# Reading a nanobody interface on GlpE

The surface this nanobody covers on GlpE, a thiosulfate sulfurtransferase from Psychromonas, is built mainly from two helical stretches and the loops beside them. It mixes acidic side chains, nonpolar groups and exposed backbone. Every structure and binding outcome described here is computed, not measured.

Target sequence: MSTFKLIEIAETKQRLQSEEAILVDTRDQQSFAADHVKGAFNLNNDTLKEFVDAVEFETPVFVVCYHGNSSKGVAQYLAEQGYEDTYSVEGGMTLWRELFPVESEAKL

Starting nanobody: QLQLVESGGGLVQAGGSMRLSCAASGTIVLMVVGWHRQAPGKQRELVAKIFTVFTTYDDSVKGRFTISRDNTKNTVYLQMNSLKVEDTAVYYCAASTRRYSSEAYWGQGTQVTVSS

Backbone model:
């Protein structure tokens, strides 16, 4: 009941474009700045409160990391906090950037 | 707290194009951001909104207007093409979280006037 689901990258992308859902990226700030999915939120201990305060429990949440392993633990944590529709994205950003366009933040 | 500042409005001939900008004083990544408009004597109406990459549009502007965002600049845009006299209105940017959608932040508005 309080658990996450697995999802593939192509389905994640389709759902993000067709409903009010959010992708969170659990990688470090430098990796996020270098490449990330458009619209993704960089989730870490410093931004967790901001996320929980803004994103209601009914919002589908997709969690991506580097390879799709550590994102399972974060997805499970969010499910236990009350998020009703949480996913770990298989393959992580390593696979995502091979399949679909990504963005970068402006370099200093 | 969060401040929104619209810009880009002005006078344009029918059939023309115009881009509005909504600059936020802080991050809007987790927010629903919308463009609303109010024509003289009418109620304010939602024109377009965006949450992450999900966009919706009022039927009267579909195919002509495009909402987009640049999270690195905390800015949301409304690209308006094929403008009509009926698009004449004050355009407002609004942002809220999905958790507190009734507590939106509003900009001051920017006038768009479409002449025939």

Numbering is sequential along each chain, not by an antibody scheme. At the start, the binder's CDR1 loop lies against target F41 and the helix from E50 to A54. CDR2 covers the target from L16 to I22, and CDR3 reaches target E20 and the stretch from V52 to T59. Each design is compared with its parent, the best design so far.

## Design 1: F54Y

F54Y improves predicted binding and is carried forward. In CDR2, phenylalanine and tyrosine both rest against target S18, E19 and E20. An added hydroxyl plausibly suits this polar patch, although no new contact accounts for the gain.

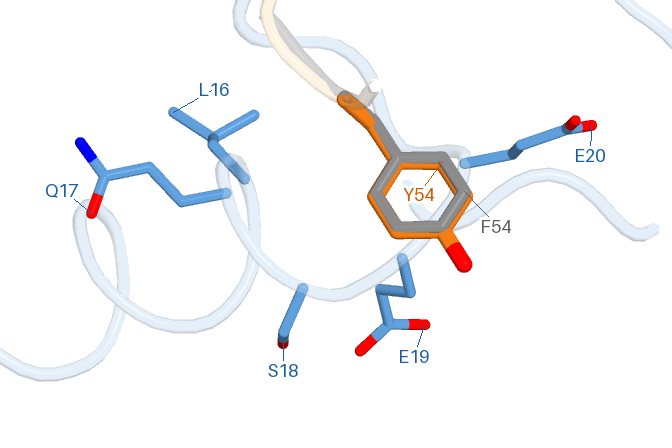
Binder F54Y, with the old side chain in gray, the new one in orange and target L16 through E20 in blue. Here and below, any dashes link polar atoms that lie close in one sampled model; the discussion ignores those that don't recur across predictions.

## Design 2: Y54R + T97W

With Y54R + T97W, predicted binding is much weaker, and the parent stays. Binder Y54 lies along target S18 to E20, and T97 in CDR3 touches target A54, but the mutant cannot be placed reliably. Arginine may be a poor substitute for the ring despite the nearby acids, or tryptophan may crowd the helix.

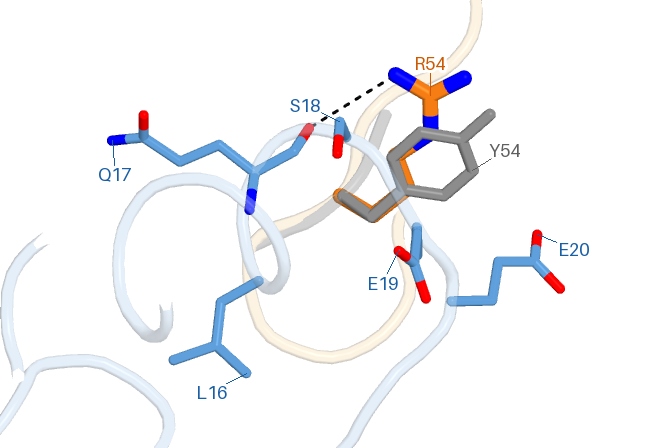
Binder Y54R beside target S18, E19 and E20.

## Design 3: R98L + R99L

R98L + R99L comes out far behind in the prediction and is dropped. In the parent's CDR3, R98 forms salt bridges with target E20 and E56 and a hydrogen bond with T59, while binder R99 hydrogen-bonds to the backbone of target V52 and V55. Leucine side chains can make none of these bonds, and the mutant's binding position is uncertain. Either mutation could be responsible.

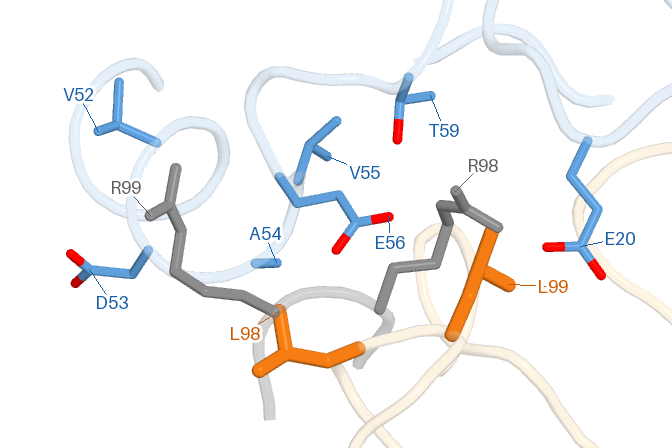
Binder R98L + R99L, overlaid on the parent's pose, with target E20, V52 through E56 and T59.

## Design 4: F51Y + T52S

Predicted binding is stronger with F51Y + T52S, which becomes the parent. In CDR2, Y51 keeps the old ring's contacts with target E20 and A21. Binder T52 hydrogen-bonds to the target A21 backbone and leans on I22, whereas S52 only brushes that region. Meanwhile, binder L30 gains contact with target I22 and V55. The loops may settle differently, but this comparison credits neither mutation alone.

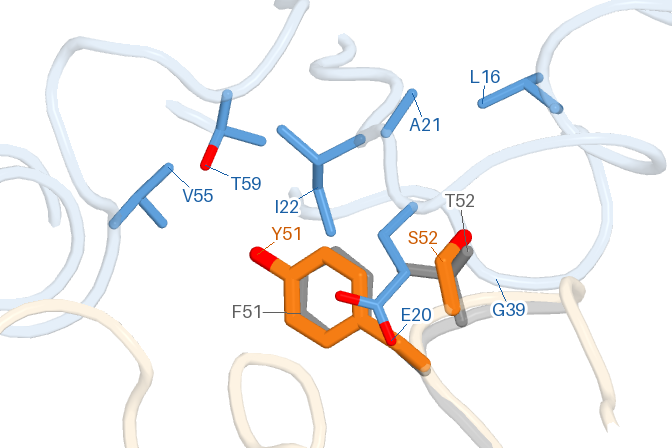
Binder F51Y + T52S near target E20, A21 and I22.

## Design 5: Y100F

Y100F leaves predicted binding essentially unchanged, so the parent keeps Y100. This CDR3 tyrosine rests against target D53, which phenylalanine only grazes. The hydroxyl and the closer contact appear to contribute little.

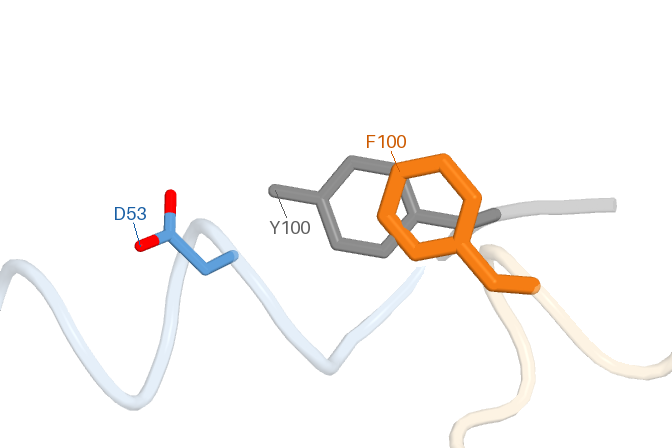
Binder Y100F next to target D53.

## Design 6: L30Y + Y54N

L30Y + Y54N greatly reduces predicted binding and is not kept. In CDR1, Y30 gains a hydrogen bond to target E50 but loses leucine's contacts with target I22, F51 and V55. Binder N54 bonds to the target Q17 backbone but leaves S18, and binder R98 loses its salt bridges. The new hydrogen bonds apparently cannot repay the lost nonpolar contact and charge pairing.

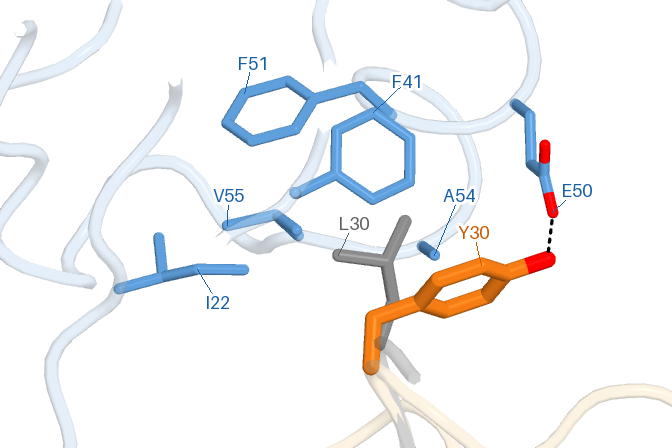
Binder L30Y among target I22, F41, E50, F51, A54 and V55.

## Design 7: Y51N

Y51N falls far behind in the prediction, and Y51 stays. The binder's ring spans target E20 and A21, whereas the shorter asparagine reaches only E20. Binder L30 also loses target V55, and binder R98 loses its salt bridge with target E56. The ring may therefore help seat the neighboring loops.

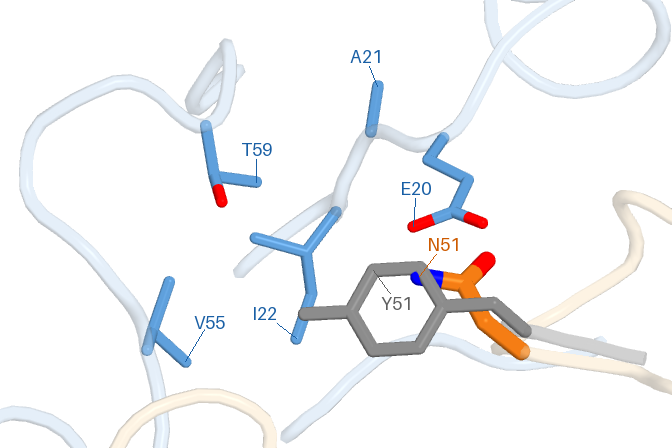
Binder Y51N with target E20, A21, I22 and V55.

## Design 8: T97F + R99I

Predicted binding is sharply reduced by T97F + R99I, leaving the parent in place. Binder T97 touches target A54, while R99 runs along target D53 to F57 and bonds to the V52 backbone. The mutant has no dependable docked arrangement. Isoleucine lacks arginine's reach and side-chain hydrogen bond donors, and phenylalanine may be too bulky, but these effects cannot be separated here.

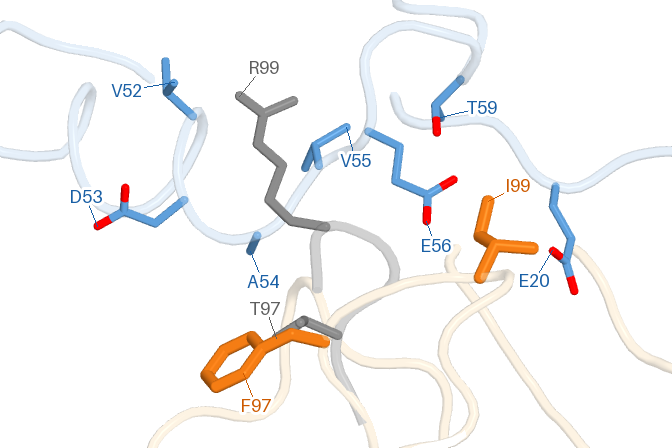
Binder T97F + R99I, overlaid on the parent's pose, beside target V52 through E56.

## Design 9: Y54F

Y54F makes predicted binding much weaker, so tyrosine is retained. Binder Y54 lies along target Q17 to E20, and without its hydroxyl the complex is no longer predicted with confidence. The direction agrees with design 1, but the effect is larger. Since the starting nanobody docks with F54, the cost may depend on neighboring binder residues 51 and 52, which have since changed.

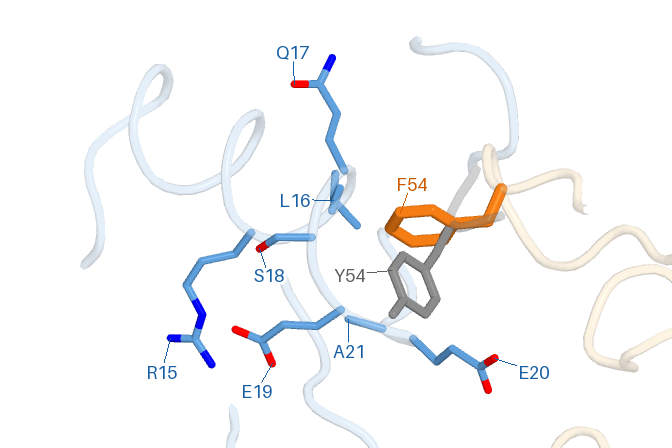
Binder Y54F alongside target R15 through A21.

## Design 10: R98L + S101K

R98L + S101K comes out ahead in the prediction and becomes the parent. Binder L98 gives up the salt bridges to target E20 and E56, but rests against E56 and T59 and forms a backbone-to-backbone hydrogen bond with target A54. Also in CDR3, K101 forms a salt bridge with target E20, where serine has no lasting contact. Binder L30 loses target V55.

Lysine may take over the charge pairing while leucine fits against the loop, though neither is tested alone. The result also suggests that losing R99 matters in design 3.

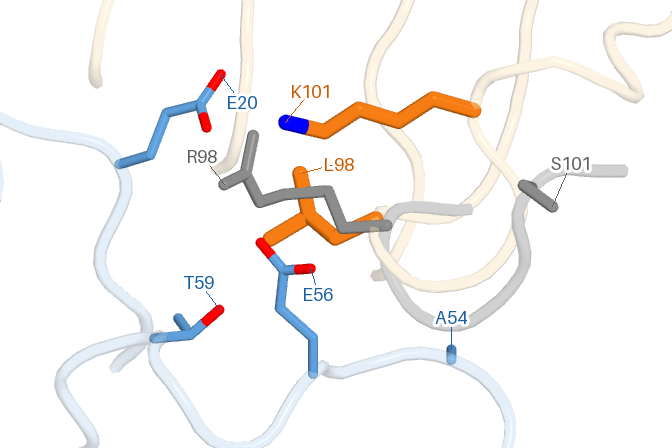
Binder R98L + S101K with target E20, A54, E56 and T59.

## Design 11: R99F

With R99F, predicted binding is greatly reduced, and the parent stands. Binder R99 stretches along target D53 to F57 and hydrogen-bonds to the backbone of target V52 and V55; the mutant's placement is unresolved. Backbone carbonyls at the end of a helix often lack partners, and arginine can donate to them where a phenyl ring cannot. That probably explains this single mutation's large cost.

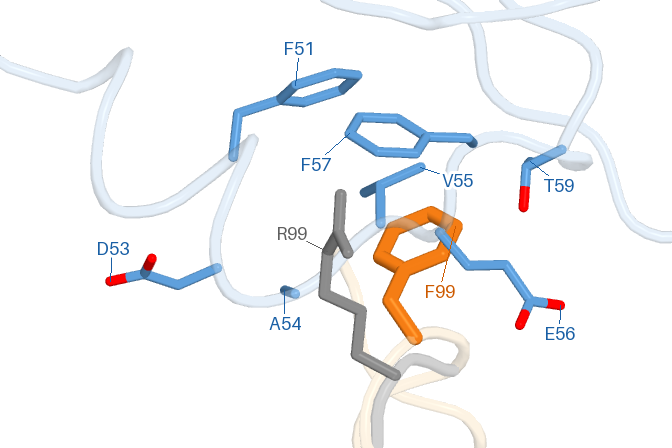
Binder R99F, overlaid on the parent's pose, near target D53 through F57.

## Design 12: L30Y + Y54F

The prediction puts L30Y + Y54F far behind, and neither mutation is kept. The parent's L30 nestles among target I22, F41, E50, F51 and A54, and its Y54 covers target S18 to E20. No trustworthy complex emerges for the mutant. Because Y54F is costly by itself in design 9, this result says little about L30Y alone.

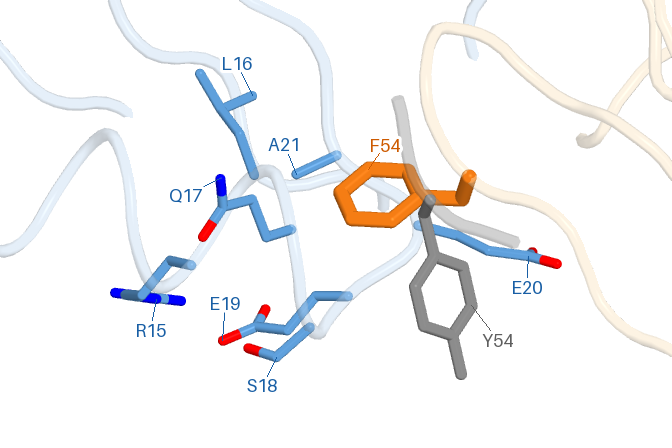
Binder Y54F beside target R15 through A21.

## Design 13: K49L + Y54N

K49L + Y54N gives much weaker predicted binding and is set aside. In CDR2, K49 forms a salt bridge with target E20, while leucine makes no persistent contact. Binder N54 again bonds to the target Q17 backbone and touches E19, but loses S18 and E20. Both mutations withdraw a partner from target E20, a plausible reason for the decline.

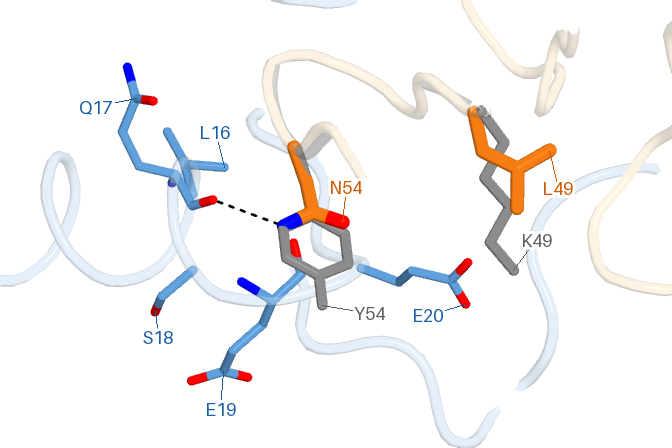
Binder K49L + Y54N with target L16 through E20.

## Design 14: Y51H

Y51H strongly reduces predicted binding, so the parent is unchanged. Histidine keeps the contacts with target E20 and A21 but loses I22, and binder R99 no longer lies snugly against target D53, A54 and V55. As with asparagine, a smaller, more polar residue here seems to disturb another loop.

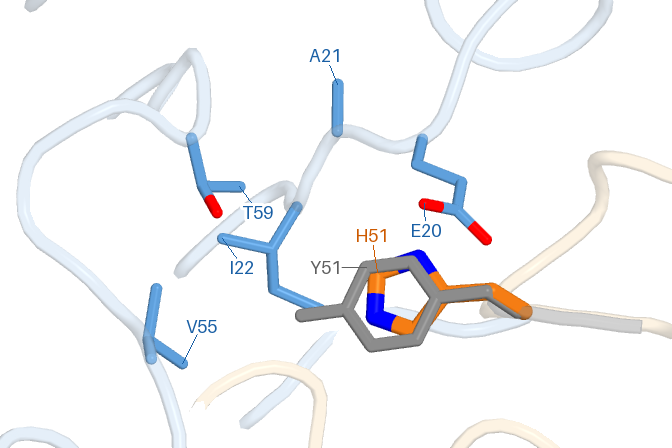
Binder Y51H near target E20, A21, I22 and V55.

## Design 15: Y51F

Predicted binding is about the same with Y51F, and the parent keeps tyrosine. Both rings contact target E20, A21 and I22. Together with designs 7 and 14, this suggests that binder position 51 needs the six-membered aromatic ring rather than the hydroxyl.

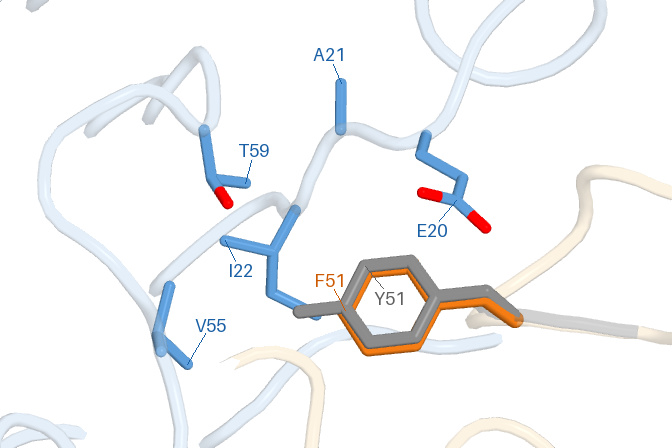
Binder Y51F near target E20, A21, I22 and V55.

## Design 16: T27N + L30R

T27N + L30R lands far behind in the prediction and is discarded. In CDR1, T27 only skims target E50, whereas L30 sits in the largely nonpolar patch around target I22, F41 and F51. The mutant cannot be positioned with confidence. Placing a charge in that patch is the likelier problem, although T27N may contribute.

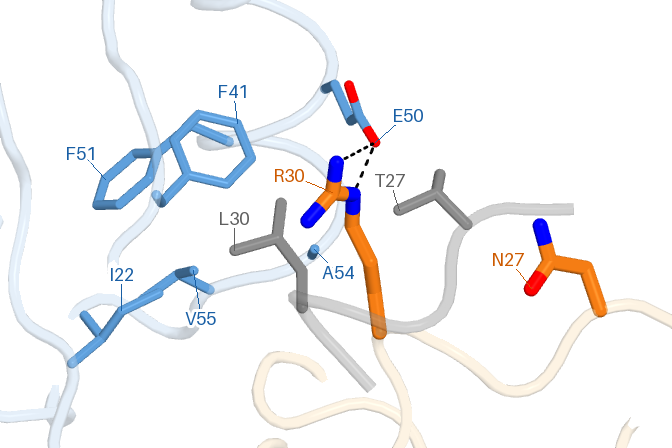
Binder T27N + L30R with target I22, F41, E50 and F51.

## What this target wants from a binder

Design 10 is the best overall. It carries F51Y + T52S + F54Y + R98L + S101K, its interface is confidently modelled, and its predicted binding is much stronger than the starting nanobody's.

Final sequence: QLQLVESGGGLVQAGGSMRLSCAASGTIVLMVVGWHRQAPGKQRELVAKIYSVYTTYDDSVKGRFTISRDNTKNTVYLQMNSLKVEDTAVYYCAASTLRYKSEAYWGQGTQVTVSS

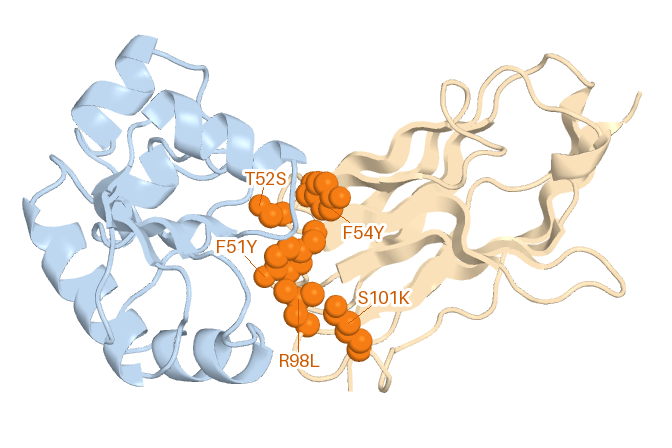
The whole final complex, with the target in pale blue, the binder in pale orange and side chains that differ from the start as orange spheres.

The predictions favor a binder with tyrosine or phenylalanine at 51 over target E20 to I22, tyrosine at 54 along target S18 to E20, and arginine at 99 to bond with the backbone of target V52 and V55. Single mutations support each of these choices.

Paired mutations give less direct support for leucine at binder position 30 in the nonpolar patch, lysine at 49 facing target E20, and leucine at 98 together with lysine at 101, another partner for E20. Binder position 100 accepts tyrosine or phenylalanine.

The predictions disfavor smaller polar residues at binder position 51, loss of the hydroxyl at 54 and hydrophobic replacements at 99. Designs with tyrosine or arginine at 30, arginine or asparagine at 54, or a large aromatic at 97 also fare poorly, though always alongside another mutation.